# A nanobody against an SRCR domain

A methionine sits on a loop of our target, just past the end of a strand, with a tyrosine, two alanines and a phenylalanine for neighbours. The target is an SRCR domain-containing protein from jawed vertebrates, and our binder is a nanobody. Nothing here has been tested at the bench: every structure and every effect on binding is a model's prediction.

The target sequence: MEEGIIRLMNGSGPHEGRVEVFHDRHWGTVCDDGWDKKDGDVVCRMLGFRGIEEIYRMAAFGQGKGRIWMDDVACKGTEDSLLQCSFSSWGKTNCGHAEDAGVKCLRQ

The starting nanobody: EVQLVESGGGLVQAGGSLGLSCSASGLISSVKFYGWYRQAPGKQREFVARIFNDGNTGYADTVKGRFTISRDNAKNTVYLQMNSLKPEDTAVYYCSSLTRSQPAYWGQGTLVTVSS

Computed backbone of the complex, before any changes:
């Protein structure tokens, strides 16, 4: 498992779900503070989709477990990786998992 | 703006059942999902269940098989049927809605107490 890989969990298919990031040998989630379509577009393009259809907040795809790795993610929308966007330090957050961020990506 | 009012909380014995309602009013046509969340004293708020506009539902692992979320669009009401209740389900239950690109709206909460 490679550092910085992302996955979408608990969606109806591979195009949607809770955003999780592999960091420090563990999967963790992203807090929905400041979560917007520019952030979601980066996530979706990383996974090979055309881009973002809709972002989700408030654990719409269920709560994750373990660490909340990223908070206050602020992508410009042009980045190749979520890890290149501005965010709080790894694991630095006052969020709970009821605030886990999600996306629905455009399929084609 | 969306207004949400919960009702149906109360005291119930372990193993029992309770139904919660959430009446929504205001600009409800822009809501993309409704959810139930709960907060026990001294604990963080946790996700319980949600329902998308297309009717797709999701549940926290801790309530799967025991709780059912549903909605009645004609009455603009969201329900949470809670069966096989445990003392650990004791919390203030909040209804919430999220609209496209807007902050979440929350009700005032309704207290559910499950006695052993």
């Amino acid at each position: 498992m490679e550092e910085g890989i992302i996955r979408l969990m608990n969606g109806s298919g591979p195009h949607e779900g809770r955003v999780e990031v592999f960091h420090d040998r563990h999967w963790g989630t992203v807090c929905d503070d400041g979560w917007d379509k520019k952030d979601g577009d980066v996530v979706c393009r990383m996974l090979g989709f055309r881009g973002i259809e809709e972002i989700y907040r408030m654990a719409a795809f269920g709560q994750g477990k373990g660490r909340i790795w990223m908070d206050d993610v602020a992508c410009k929308g042009t980045e190749d990786s979520l890890l290149q966007c501005s965010f709080s330090s790894w694991g630095k957050t006052n969020c709970g998992h009821a605030e886990d961020a999600g996306v629905k990506c455009l399929r084609q | 703006e969306v207004q949400l009012v919960e009702s149906g909380g109360g005291l119930v014995q372990a193993g029992g059942s309770l139904g919660l309602s959430c009446s929504a009013s205001g600009l409800i046509s822009s809501v993309k999902f409704y959810g139930w969340y709960r907060q026990a004293p001294g604990k963080q708020r946790e996700f319980v269940a949600r329902i998308f506009n297309d009717g797709n539902t999701g549940y926290a692992d801790t309530v799967k098989g025991r709780f059912t979320i549903s909605r009645d669009n004609a009455k603009n009401t969201v329900y949470l049927q809670m069966n096989s209740l445990k003392p650990e389900d004791t919390a203030v239950y909040y209804c919430s809605s999220l609209t496209r690109s807007q902050p979440a709206y929350w009700g005032q909460g309704t207290l559910v107490t499950v006695s052993s």

Numbering runs sequentially along each chain, not by an antibody scheme.

That methionine is the target's M58, and the nanobody surrounds it with framework residues Y37 and W106 and CDR3 residues L98 and A104. To one side, the binder's K32 and R100 form salt bridges with target E54. To the other, binder F33, F47, R50 and F52 meet the loop running from A59 to Q63.

At each step we mutate the nanobody and compare it with the baseline, the best design so far.

## The surface around Y56, A60 and F61

We begin in CDR2 with F52→V, and predicted affinity falls sharply. The phenylalanine lies against target Y56, A60 and F61; with valine, the model cannot place the nanobody reliably. A short, branched side chain probably cannot span that patch.

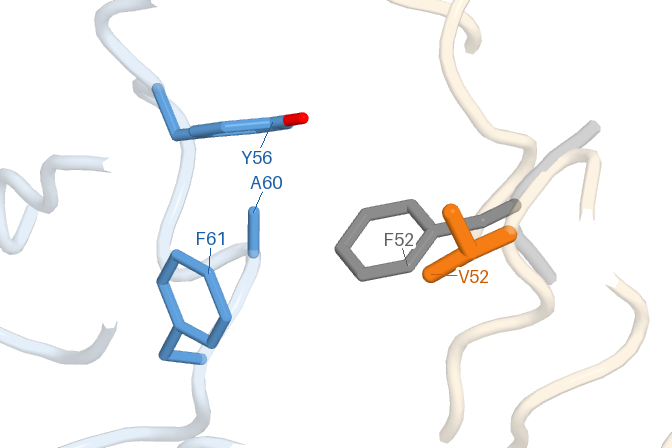
F52→V beside target Y56, A60 and F61, with the old side chain in gray, the new one in orange and the target's residues in blue. Here and below, any dashes link polar atoms that lie close in one sampled model; the text counts only contacts that most of the models share.

Next comes F33→S in CDR1, which is predicted to destabilize the complex greatly. F33 rests on target A60, whereas the serine variant has no dependable binding position. Serine may be too small and polar to cover the alanine's methyl group.

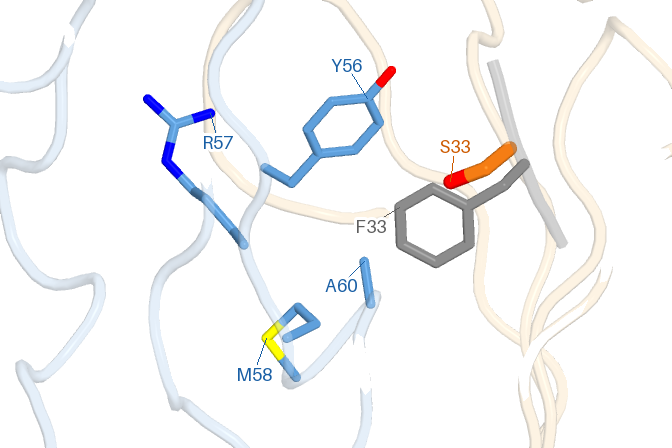
F33→S with target Y56, R57, M58 and A60.

With F52→Y, predicted affinity is far lower. Tyrosine keeps the ring that meets Y56, A60 and F61, yet the modelled arrangement becomes uncertain. Perhaps the added hydroxyl finds no room, or no hydrogen-bond partner.

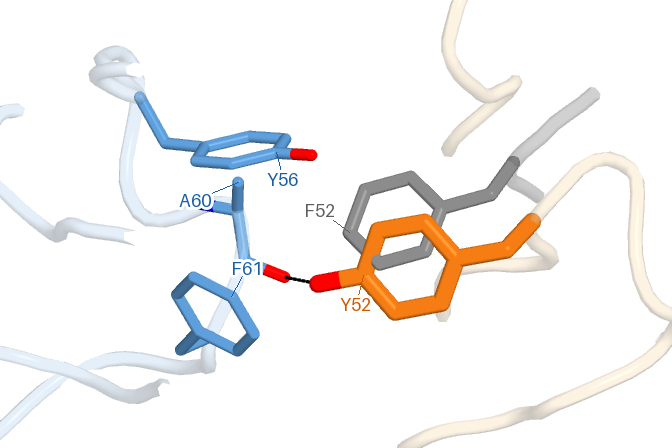
F52→Y with target Y56, A60 and F61.

What about F52→L? Predicted affinity again falls steeply, and no trustworthy complex emerges. Leucine is hydrophobic but has no flat face to offer Y56 and F61, which suggests that shape matters here too.

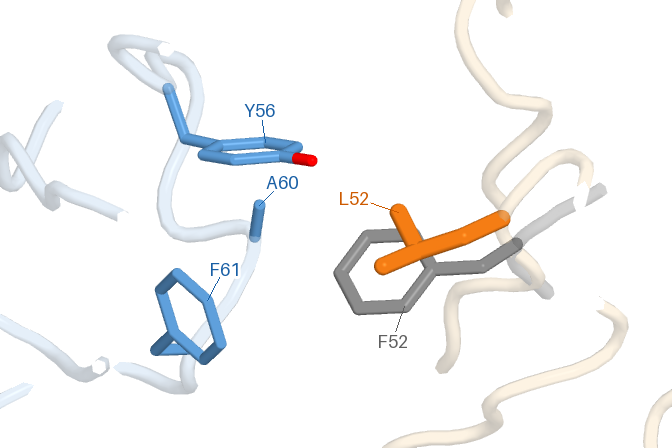
F52→L with target Y56, A60 and F61.

The next step pairs F52→D with L98→G, and is predicted to destabilize the complex severely. One mutation puts a charge where a ring met the hydrophobic patch; the other removes a side chain touching target M58. The model finds no convincing fit, and we cannot divide the blame.

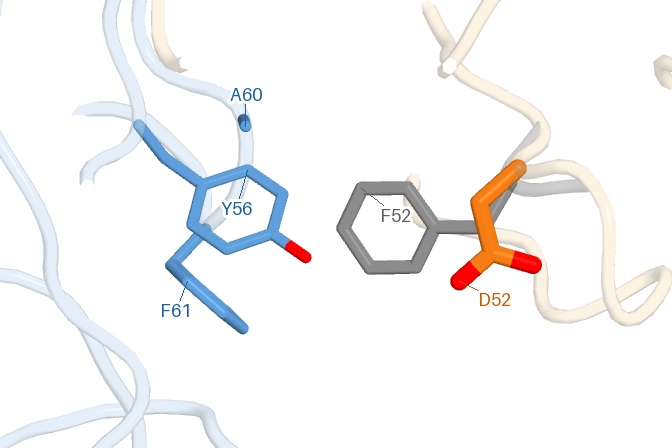
F52→D with target Y56, A60 and F61, the variant laid onto the earlier design's pose.

For R50→K together with L98→I, predicted affinity is much lower. In the baseline, R50 lies along target A60 and hydrogen-bonds to its backbone, while L98 touches M58. Lysine keeps the charge but has a shorter reach, and isoleucine branches closer to the main chain. Either change, or both, might explain why the binding position is now unresolved.

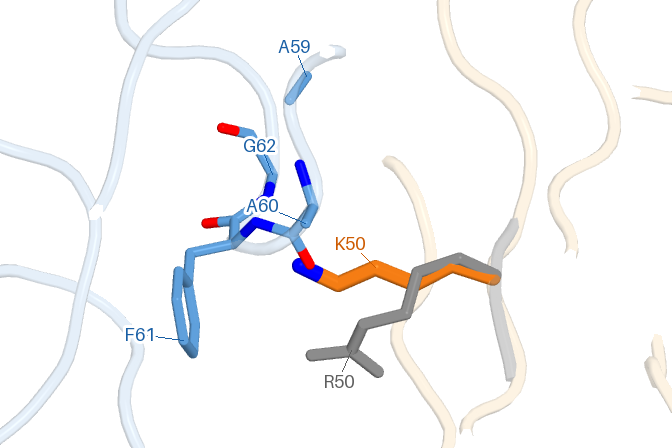
R50→K with target A59, A60, F61 and G62, the variant laid onto the earlier design's pose.

Back in CDR1, F33→W brings a large fall in predicted affinity. We lose any reliable picture of the complex, including the contact with A60. Since serine also fares poorly, this space may suit a hydrophobic side chain of intermediate size.

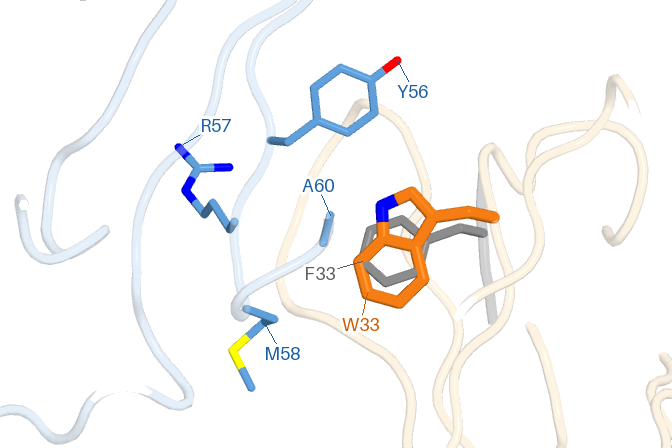
F33→W with target Y56, R57, M58 and A60.

## CDR3 along R57 and M58

S96→L is predicted to destabilize the complex. The serine only grazes target M58. Leucine makes real contact with it, but the binder's A104 loses its own hold on that methionine. The added bulk seems to displace a neighbour in an already well-filled space.

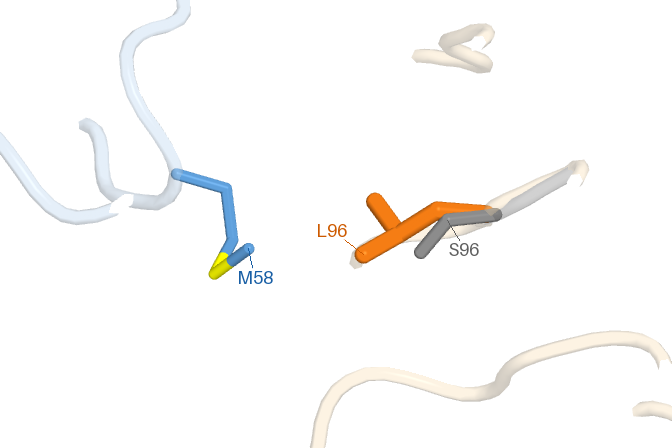
S96→L with target M58.

Now we combine I28→T in CDR1 with Q102→N in CDR3, and predicted affinity rises. Position 28 makes no lasting contact with the target, before or after. Q102 merely brushes target R57, but N102 hydrogen-bonds to the backbone of target W35 and uses its own backbone to bond with R57.

Elsewhere, binder F33 gains contact with M58, and R100 comes near the target's K37, a potentially repulsive pairing. The shorter amide at 102 plausibly accounts for the gain, though neither mutation is tested alone. Both enter the baseline.

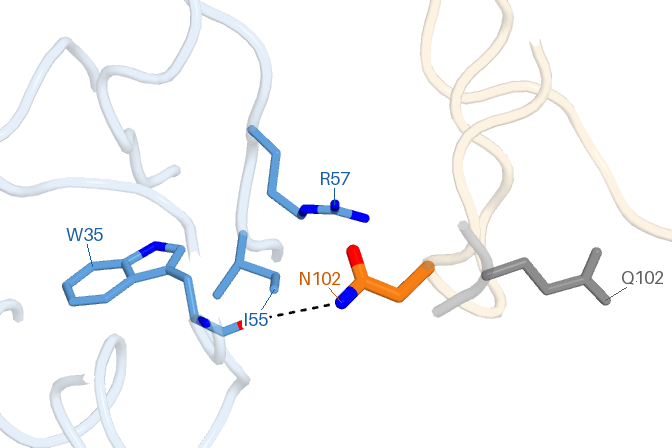
Q102→N with target W35, I55 and R57.

## CDR1 and CDR2 over A60

On this new baseline we repeat F52→L, and predicted affinity is still far lower. With leucine replacing the ring against Y56, A60 and F61, the model cannot settle on a complex. The new hydrogen bonds in CDR3 apparently do not compensate.

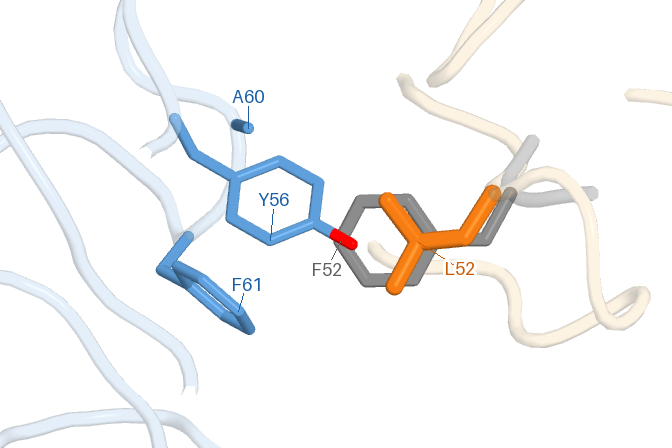
F52→L on the updated baseline, with target Y56, A60 and F61.

F52→W is predicted to destabilize the complex strongly, and leaves its geometry in doubt. Tryptophan is aromatic, but its double ring may be too large for this patch. Smaller, larger and more polar replacements all fare badly, pointing to a close match with phenylalanine itself.

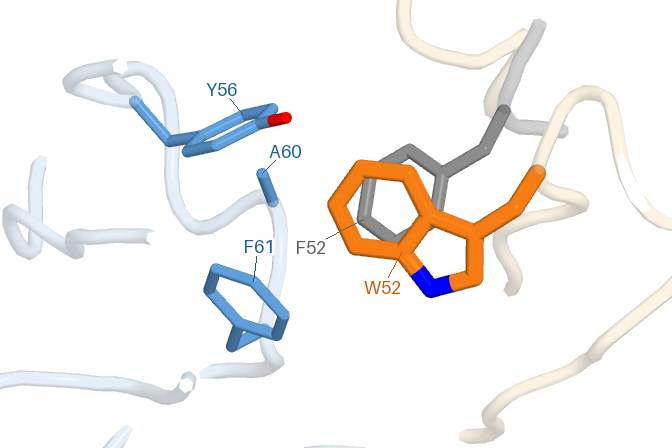
F52→W with target Y56, A60 and F61.

With F33→M, predicted affinity is higher. By now the phenylalanine touches target Y56, M58 and A60; methionine keeps a steady contact only with A60 in this model. Meanwhile, binder R100 no longer sits close to target K37.

Contact area does not explain this gain. A flexible, medium-sized hydrophobic chain may fit with less strain, and easing the like-charge encounter may help. We carry M33 forward.

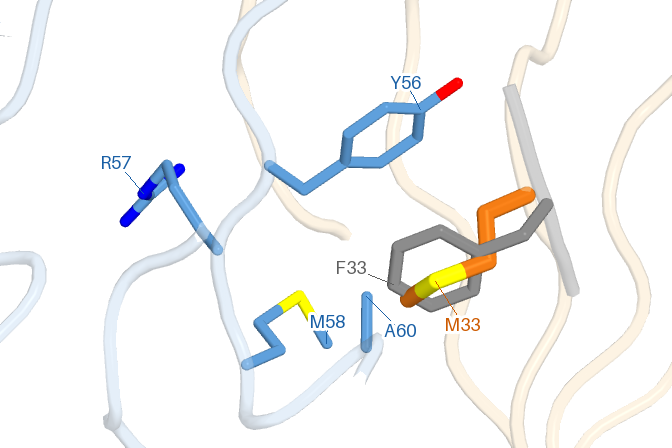
F33→M with target Y56, R57, M58 and A60.

## CDR3 beside E54 and R57

P103→D is predicted to stabilize the complex. Both proline and aspartate only skim target R57, so we cannot claim a salt bridge, although the opposite charges could attract at a distance. The visible changes are nearby: binder L98 now reaches target Y56, and N102 rests against I55. Removing proline's rigid ring may let CDR3 settle closer. D103 joins the baseline.

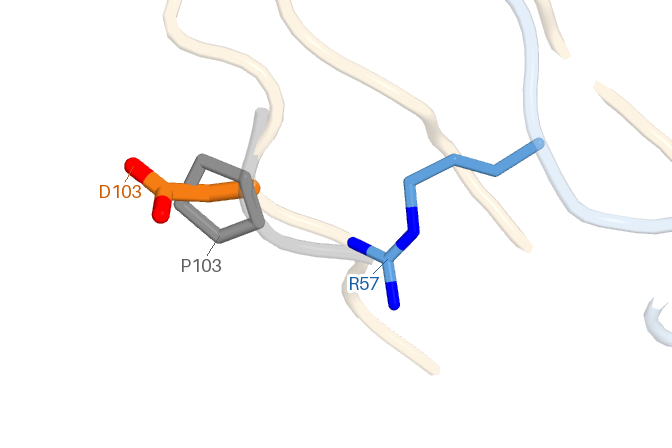
P103→D with target R57.

R100→N leaves predicted affinity essentially unchanged. The arginine's salt bridge to target E54 disappears, and asparagine makes no persistent contact in its place. That bridge seems to contribute little, perhaps because binder K32 also pairs with E54. The baseline keeps R100.

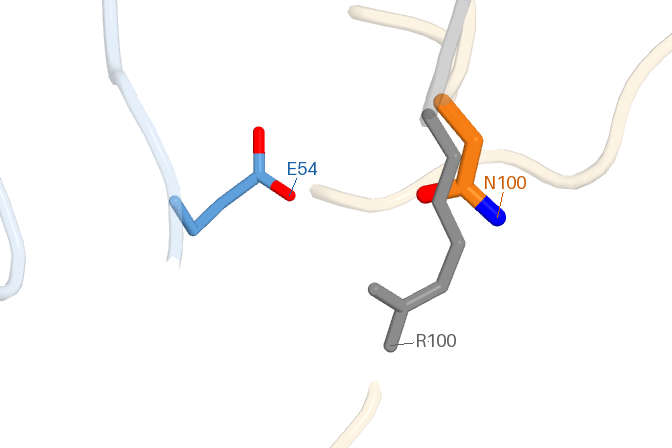
R100→N with target E54.

## CDR2 and its neighbours across the site

After R50→G, predicted affinity falls. Glycine gives up both the arginine's contact with target A60 and its hydrogen bond to that residue's backbone. The effect also spreads: N102 leaves I55, and M33 loses a contact with M58 that is present in the current baseline. R50 may help seat the whole nanobody as well as gripping the loop.

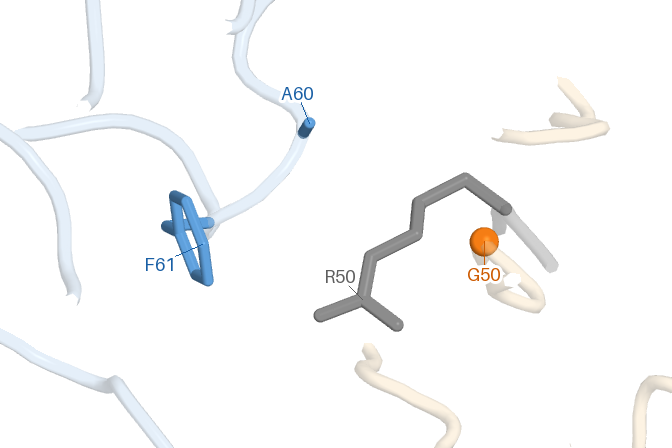
R50→G with target A60 and F61.

Taking F52→I and N102→F together, predicted affinity is far lower. The first removes the ring from the Y56, A60 and F61 patch. The second replaces the amide that bonds to W35 with a bulky group unable to do so, next to I55 and R57. No credible binding position remains, and either mutation could be responsible.

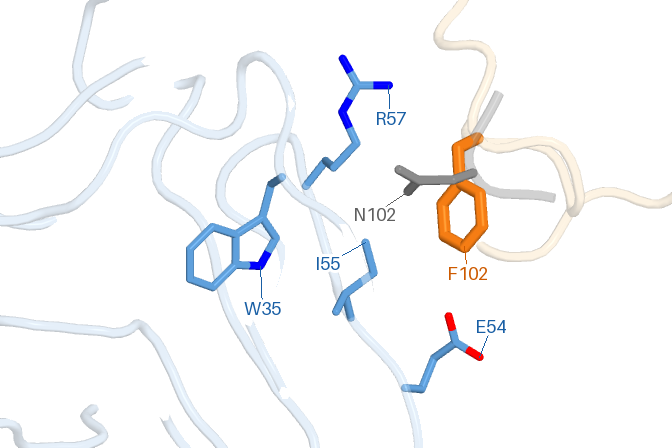
N102→F with target W35, E54, I55 and R57.

F52→P with S96→R is predicted to destabilize the complex greatly. Proline lacks the phenylalanine's reach and constrains the CDR2 backbone. Arginine brings bulk and charge to a position that only grazes M58, near the target's positive R57. The model cannot place this variant with confidence, so these explanations remain conjecture.

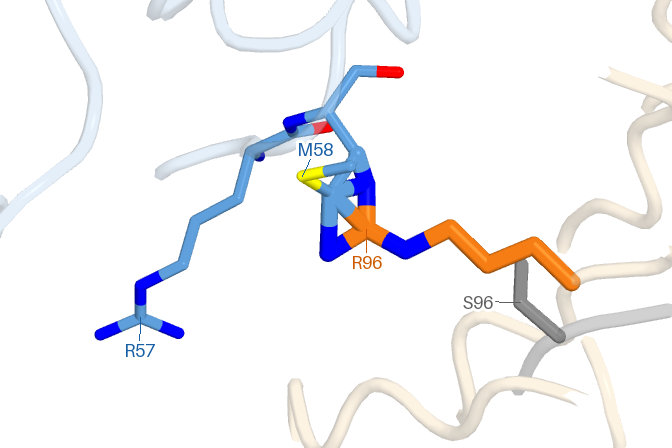
S96→R with target R57 and M58.

With K32→Y and F52→S, predicted affinity falls sharply. In the baseline, K32 lies against target E54 and Y56, forms a salt bridge with E54 and hydrogen-bonds to the backbone of I55. Tyrosine cannot supply that charge, and serine cannot cover the hydrophobic patch. The modelled complex is unreliable, and since other changes at 52 do as much harm alone, we learn little about K32 itself.

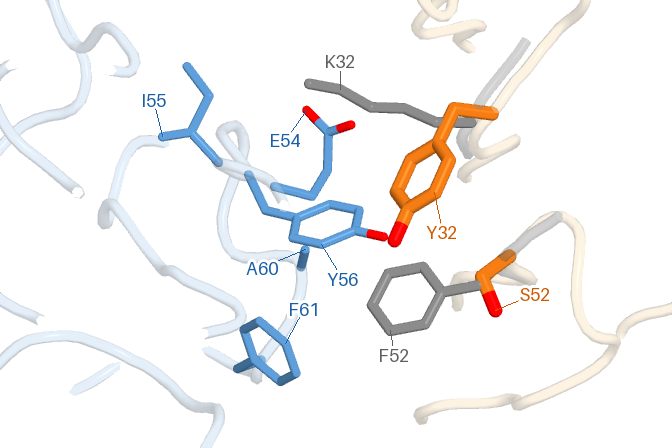
K32→Y and F52→S with target E54, I55, Y56, A60 and F61, the variant laid onto the earlier design's pose.

## The whole interface

The best design carries I28→T, F33→M, Q102→N and P103→D. Its predicted affinity is far higher than that of the starting nanobody, and its interface is modelled with confidence.

Its sequence: EVQLVESGGGLVQAGGSLGLSCSASGLTSSVKMYGWYRQAPGKQREFVARIFNDGNTGYADTVKGRFTISRDNAKNTVYLQMNSLKPEDTAVYYCSSLTRSNDAYWGQGTLVTVSS

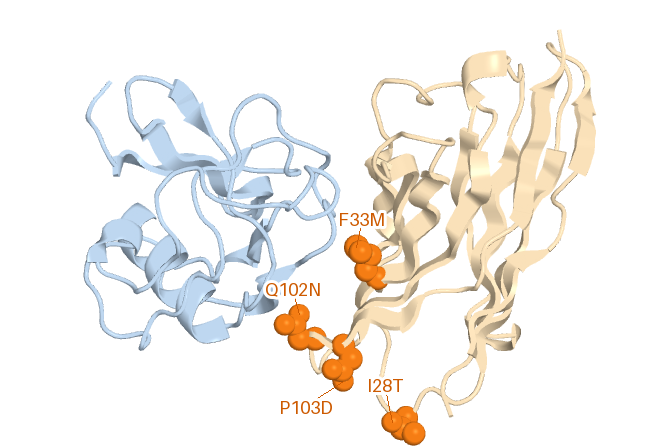
The whole final complex, with the target in pale blue, the binder in pale orange and the side chains that differ from the start as orange spheres.

So what does this target want from a binder? The predictions favor phenylalanine at 52, against target Y56, A60 and F61. At 33 they favor a medium-sized hydrophobic side chain over A60 and M58, with methionine ahead of phenylalanine. At 50 they favor arginine, which reaches the backbone of A60.

In CDR3, they favor aspartate over proline at 103. They also support asparagine at 102, bonding to W35 and R57, although it arrives together with T28. The salt bridge from R100 looks dispensable.

The favored design keeps binder Y37, L98, A104 and W106 around target M58, K32 against E54, and F47 along A59, G62 and Q63. None of these is mutated alone, so their importance is inferred from their contacts.

The predictions argue against replacing F52, even with a close relative, against a tiny polar or very bulky residue at 33, against stripping the side chain from 50, and against crowding M58 with a larger residue at 96.